# Nanobody mutations against phosphocarrier protein HPr

The nanobody covers a mostly helical surface of the bacterial phosphocarrier protein HPr, along with neighboring strands and loops.

Target sequence: MKHEQTFTIINRLGLHARAAAKFVTTASQFNADIHVSRDSRQVNGKSIMGVMMLAAAKGTEIEVTAEGDDAESALQAIGELIANFFGEGQ

Starting nanobody: EVQLLESGGGEVQPGGSLRLSCAASGFTVSSPGMSWYRQAPGKQREWVSTIISIGLTEYAESVKGRFTISRDNAKNTLYLQMSSLRAEDTAVYYCARLDLDFRPGTKATGEFVWGQGTLVTVKP

Modelled complex:
Amino acid sequence: MKHEQTFTIINRLGLHARAAAKFVTTASQFNADIHVSRDSRQVNGKSIMGVMMLAAAKGTEIEVTAEGDDAESALQAIGELIANFFGEGQ
Amino acid sequence: EVQLLESGGGEVQPGGSLRLSCAASGFTVSSPGMSWYRQAPGKQREWVSTIISIGLTEYAESVKGRFTISRDNAKNTLYLQMSSLRAEDTAVYYCARLDLDFRPGTKATGEFVWGQGTLVTVKP
């Protein structure tokens, strides 16, 4: 199944190296194909270099697409990570 | 209705240990991300630890290696095991749940539901 969700980056430092690593670690727990888009740029959600290249600062909207049997669970976990400031507390 | 009730705070000597509990009602702790925050007198509320739905845990650098977040799904309770406590750990500790409004194809939104807090005092 294909699922798509838009998230707003809310942590102060945005999708910098540490946050990108946590995104990729979380996404990699799932079998689903995961892609992340900002504007017209799409990257592999399981690639730390790809996720970092989005340069998604605080306030940026990203679209996460997950396709596979665990796609819904993947989006849920990613949403929780983002909403908890990638574990950065702010 | 959704409620979070913290307990387990108290006075402790430096180097001591405490376990904080957060009893949840109105939802299952295993589903949403759950966090601990703390607020020391005169300071802003700061993040301590989070556990997300798939069991991954994260910690603030100031508590990493000393605090452990966990949950007991059968008791619907979130825990924070604190060890090697220091004077700077003195604070009111809050349990928090993220209410994520997730709808496919739309923008996800979320807000925190907070408990009332439990005081931890580490004596000088």

Structures and outcomes are computed rather than measured, with each mutation's effect inferred from how a structure prediction model rates the interface. Each variant is built on, and compared with, the best design so far. Numbering is sequential along each chain. Target residues are marked HPr; all others are the nanobody's.

## Phe112Arg

Problem: What does Phe112Arg do in CDR3?

Solution: It is predicted to improve binding greatly and is carried forward. Phenylalanine makes no steady contact, whereas arginine hydrogen-bonds to the HPr Ala83 backbone, plausibly because it combines reach with donor groups. Leu98 also gains packing against HPr Glu80, although Arg103 loses its backbone bond to HPr Gln5.

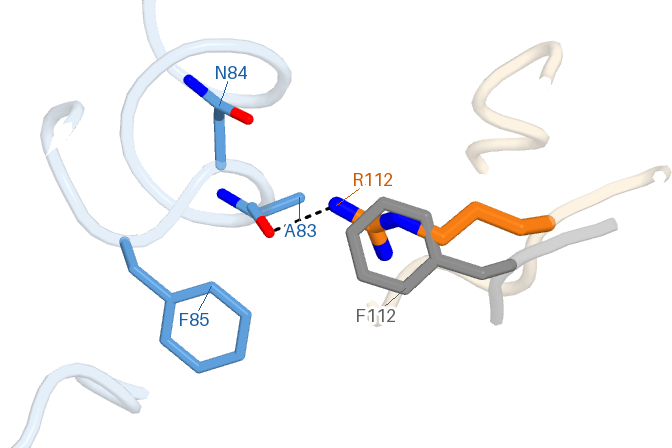
Phe112Arg, with the old side chain gray, the new orange, and HPr Ala83, Asn84 and Phe85 blue. Throughout, dashed lines are the polar contacts of just the one model drawn; the discussion ignores those that don't recur across predictions.

## Arg112Tyr

Problem: How does a polar ring fare there, with Arg112Tyr?

Solution: The calculation disfavors it, so arginine stays. The bond to HPr Ala83 disappears, suggesting that tyrosine's hydroxyl cannot stand in for arginine's flexible, charged tip.

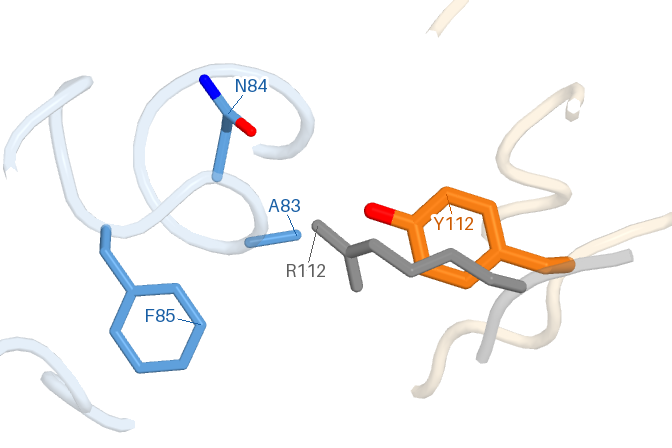
Arg112Tyr beside HPr Ala83, Asn84 and Phe85.

## Ser53Lys

Problem: What follows from Ser53Lys in CDR2?

Solution: It is computed to be very unfavorable and is dropped. Ser53 hydrogen-bonds to HPr Glu80 through both backbone and side chain. The variant cannot be placed reliably; lysine may be too long despite its complementary charge.

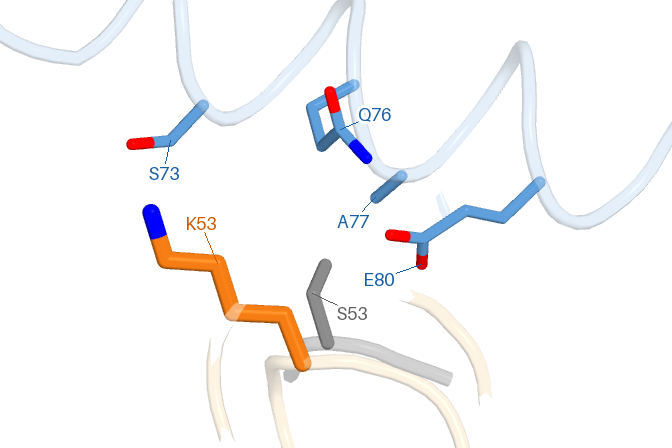
Ser53Lys, laid onto the earlier design's pose, near HPr Gln76, Ala77 and Glu80.

## Ser53Leu

Problem: What about the hydrophobic Ser53Leu?

Solution: It is predicted to impair binding severely, and serine stays. Leucine has no hydroxyl to offer HPr Glu80 and may crowd the site, though the binding pose is uncertain.

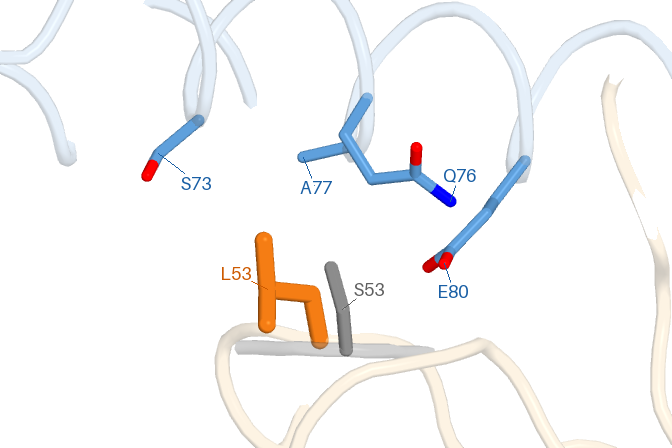
Ser53Leu near HPr Gln76, Ala77 and Glu80.

## Ile52Thr+Ser53Glu

Problem: How does CDR2 respond to Ile52Thr+Ser53Glu?

Solution: The pair is strongly disfavored by the calculation and discarded. Both original residues contact HPr Glu80, and the variant has no dependable pose. Repulsion between glutamates is plausible, but neither mutation is tested alone.

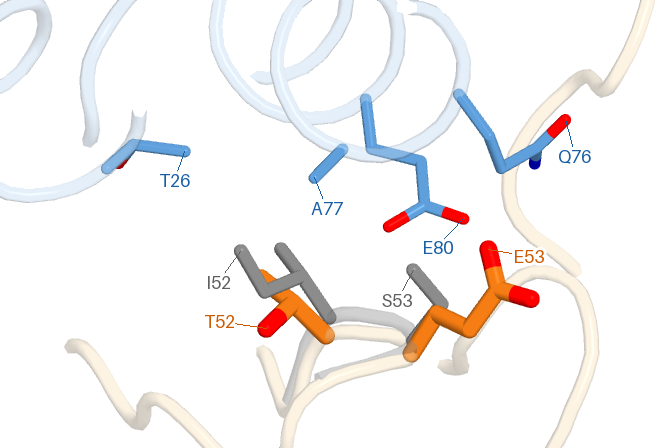
Ile52Thr+Ser53Glu, laid onto the earlier design's pose, near HPr Thr26, Ala77 and Glu80.

## Gly110Ala

Problem: What does the extra methyl of Gly110Ala do in CDR3?

Solution: It is computed to be favorable and is kept. Glycine has no steady contact, while alanine grazes HPr Ala83 and may stiffen the loop. Arg103 regains its bond to HPr Gln5, and Lys107 shifts its packing from HPr Glu61 to HPr Thr6.

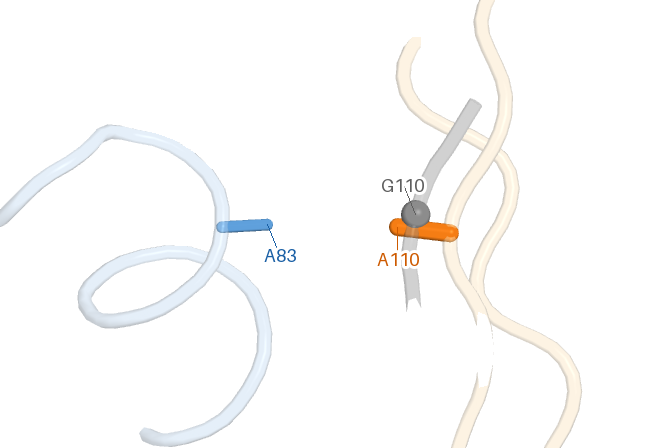
Gly110Ala beside HPr Ala83.

## Thr50Glu

Problem: What happens when Thr50Glu adds a charge to CDR2?

Solution: Predicted binding is sharply impaired, so threonine stays. The contacts do not explain this: both residues pack against and hydrogen-bond to HPr Asn84, and Tyr37 even gains a bond to it. Placing a carboxylate near HPr Glu80 may be costly.

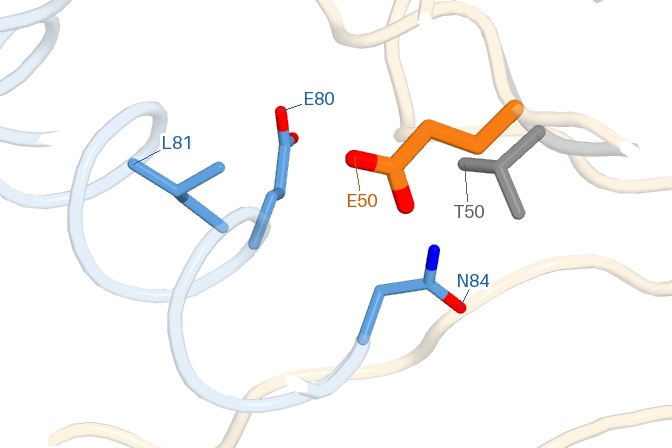
Thr50Glu with HPr Glu80, Leu81 and Asn84.

## Arg103Pro+Ala108Leu

Problem: How does Arg103Pro+Ala108Leu affect CDR3?

Solution: The calculation disfavors the pair, and neither is kept. Proline, which lacks an amide hydrogen, loses the backbone bond to HPr Gln5. Leu108 still touches HPr Phe7 but gives up alanine's packing against HPr Gln5 and backbone pairing with HPr Thr6. Either mutation could loosen the hold on this strand.

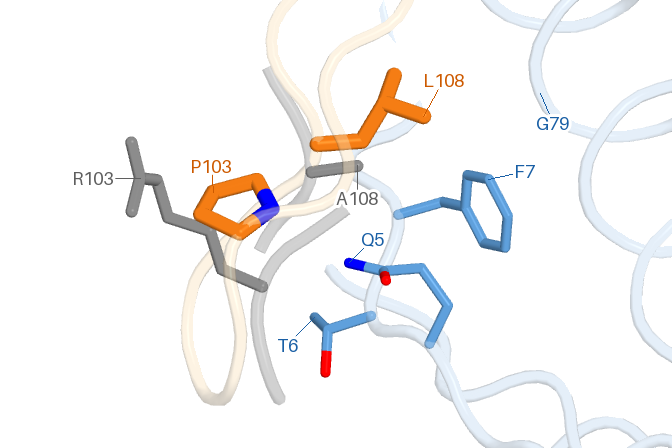
Arg103Pro+Ala108Leu along HPr Gln5, Thr6 and Phe7.

## Leu98Val

Problem: What comes of shortening a CDR3 side chain with Leu98Val?

Solution: It is predicted to impair binding, and leucine remains. Leucine rests against HPr Glu80 and HPr Ala83, whereas valine only brushes the latter, probably for lack of reach.

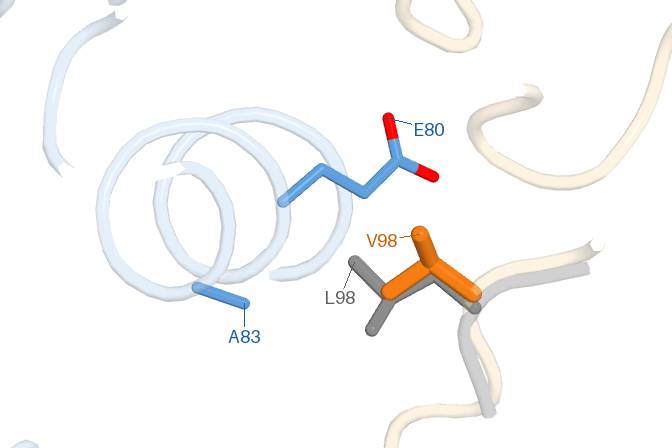
Leu98Val beside HPr Glu80 and Ala83.

## Ile52Arg

Problem: How does Ile52Arg fare in CDR2?

Solution: It is computed to be about neutral, so isoleucine stays. Packing against HPr Glu80 gives way to a hydrogen bond with HPr Thr26, while Thr50 and Ile54 lose some packing and Leu100 gains some. These changes may cancel.

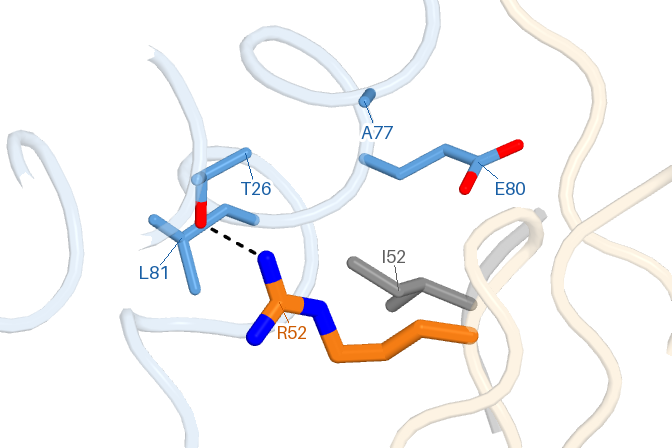
Ile52Arg with HPr Thr26, Ala77, Glu80 and Leu81.

## Pro32Tyr

Problem: What does Pro32Tyr do in CDR1?

Solution: The calculation favors it, and it is carried forward. Both residues only skim HPr Glu80, so the contacts leave the gain unexplained.

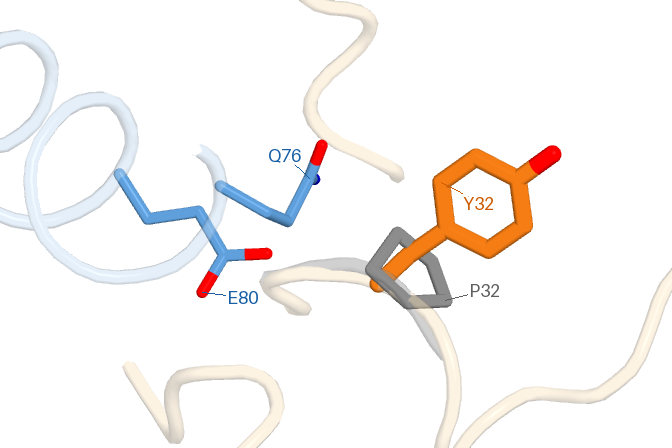
Pro32Tyr near HPr Gln76 and Glu80.

## Gly33Ala+Lys107Pro

Problem: What happens when Gly33Ala+Lys107Pro alters CDR1 and CDR3 together?

Solution: The pair is predicted to improve binding, and both are kept. Ala33 retains glycine's backbone bond to HPr Glu80 and adds packing there. Pro107 trades a salt bridge with HPr Glu61 for packing, still touching HPr Thr6. Ser31 gains a backbone bond to HPr Gln76. This variant alone cannot apportion the credit.

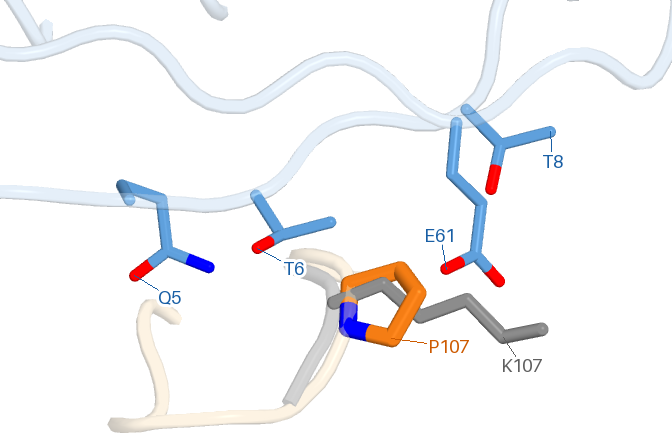
Lys107Pro beside HPr Thr6, Thr8 and Glu61.

## Pro107Lys

Problem: What if Pro107Lys restores lysine while Ala33 remains?

Solution: The reversal is computed to be unfavorable, so proline contributes in its own right and stays. Lysine packs against the same residues and recovers the salt bridge with HPr Glu61, suggesting that proline's advantage lies in restraining the loop.

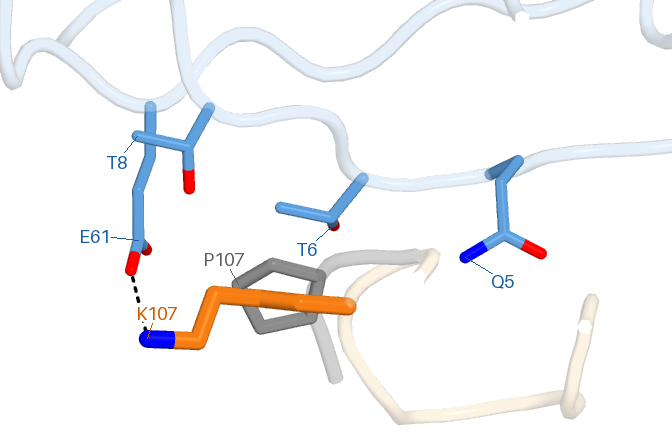
Pro107Lys beside HPr Thr6, Thr8 and Glu61.

## Thr106His

Problem: How does the neighboring Thr106His fare?

Solution: Predicted binding is essentially unchanged, and threonine is retained. Both residues bond to HPr Gln5 through their backbone, which may make the side chain less important.

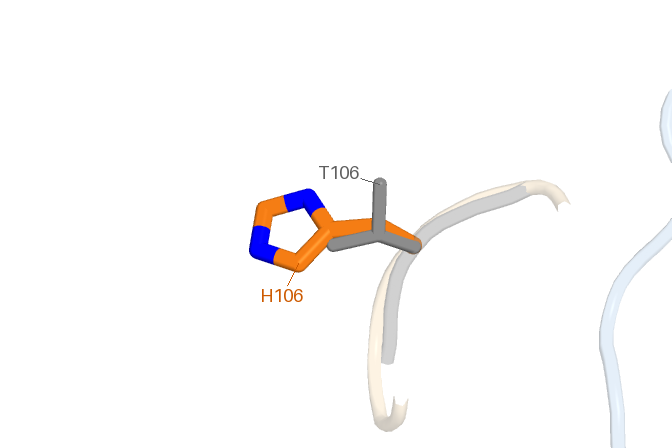
Thr106His, with no HPr residue close enough to be drawn.

## Tyr32Ile+Tyr59Phe

Problem: What follows from Tyr32Ile+Tyr59Phe, in CDR1 and CDR2?

Solution: The calculation shows no clear preference, so both tyrosines stay. Ile32 packs against HPr Gln76 and HPr Glu80, where tyrosine made only light contact, but Leu100 loses its packing with the latter. Position 59 grazes HPr Gly87 either way.

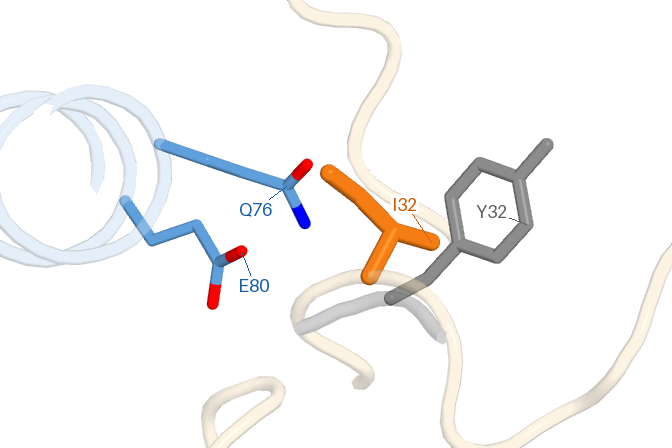
Tyr32Ile near HPr Gln76 and Glu80.

## Leu100Gly

Problem: What happens when Leu100Gly removes a CDR3 side chain?

Solution: It is strongly disfavored by the calculation, and leucine stays. Packing against HPr Gly79 and HPr Glu80 vanishes, Phe102 shifts from HPr Leu75 toward HPr Gly79, and Pro107 loses its strand contacts. Leucine probably both covers the helix and braces the loop.

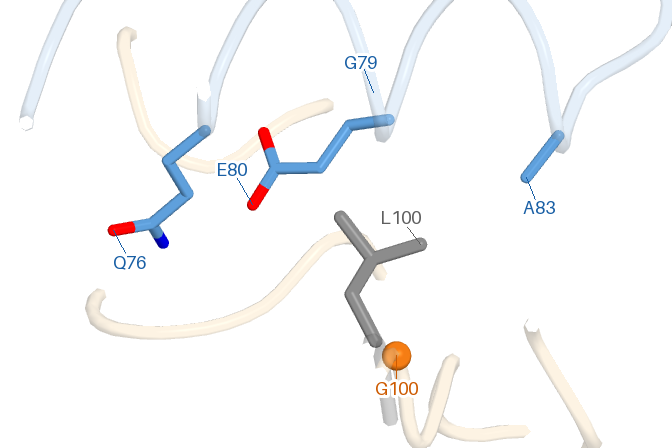
Leu100Gly with HPr Gln76, Gly79, Glu80 and Ala83.

## Leu56Ser

Problem: What does the small, polar side chain of Leu56Ser do in CDR2?

Solution: It is computed to make little difference and is not adopted. A glancing contact with HPr Thr26 becomes one with HPr Gln29, consistent with a tolerant position at the rim.

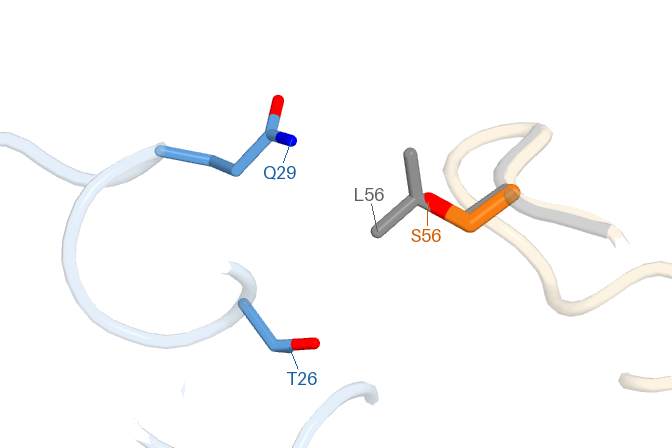
Leu56Ser near HPr Thr26 and Gln29.

## The resulting design

The best design overall carries Pro32Tyr+Gly33Ala+Lys107Pro+Gly110Ala+Phe112Arg. It is predicted to bind far better than the start, with a confidently modelled interface.

Final sequence: EVQLLESGGGEVQPGGSLRLSCAASGFTVSSYAMSWYRQAPGKQREWVSTIISIGLTEYAESVKGRFTISRDNAKNTLYLQMSSLRAEDTAVYYCARLDLDFRPGTPATAERVWGQGTLVTVKP

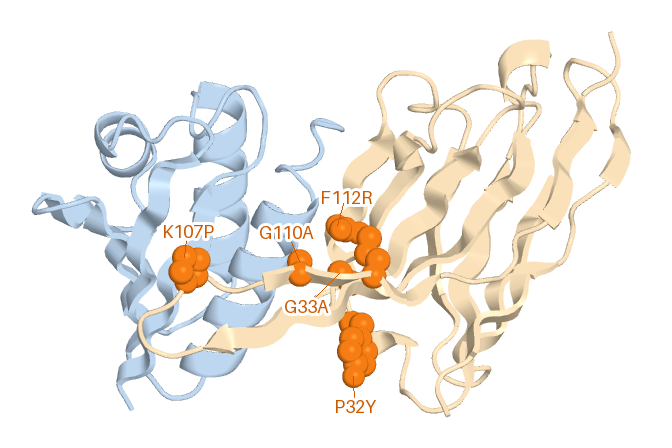
The final complex, with HPr pale blue, the nanobody pale orange, and side chains that differ from the start as orange spheres.

## What HPr wants from a binder

The predictions favor a close fit around HPr Glu80, with a small hydrogen-bonding serine at nanobody position 53, a backbone bond from Ala33, and hydrophobic leucines at 98 and 100. Further along the helix, they favor arginine at 112 for the HPr Ala83 backbone and uncharged threonine at 50 for HPr Asn84.

Along the strand from HPr Gln5 to HPr Phe7, the modelled interface rests on Phe102 packing and backbone bonds from positions 103, 106 and 108. Proline at 107 and alanine at 110 are favored, perhaps because they steady CDR3, and tyrosine is preferred to proline at 32.

Positions 52, 56 and 106 tolerate the single mutations tried. The predictions argue against larger side chains at 53, glutamate at 50, shorter side chains at 98 or 100, aromatic rings at 112, and proline at 103 combined with leucine at 108.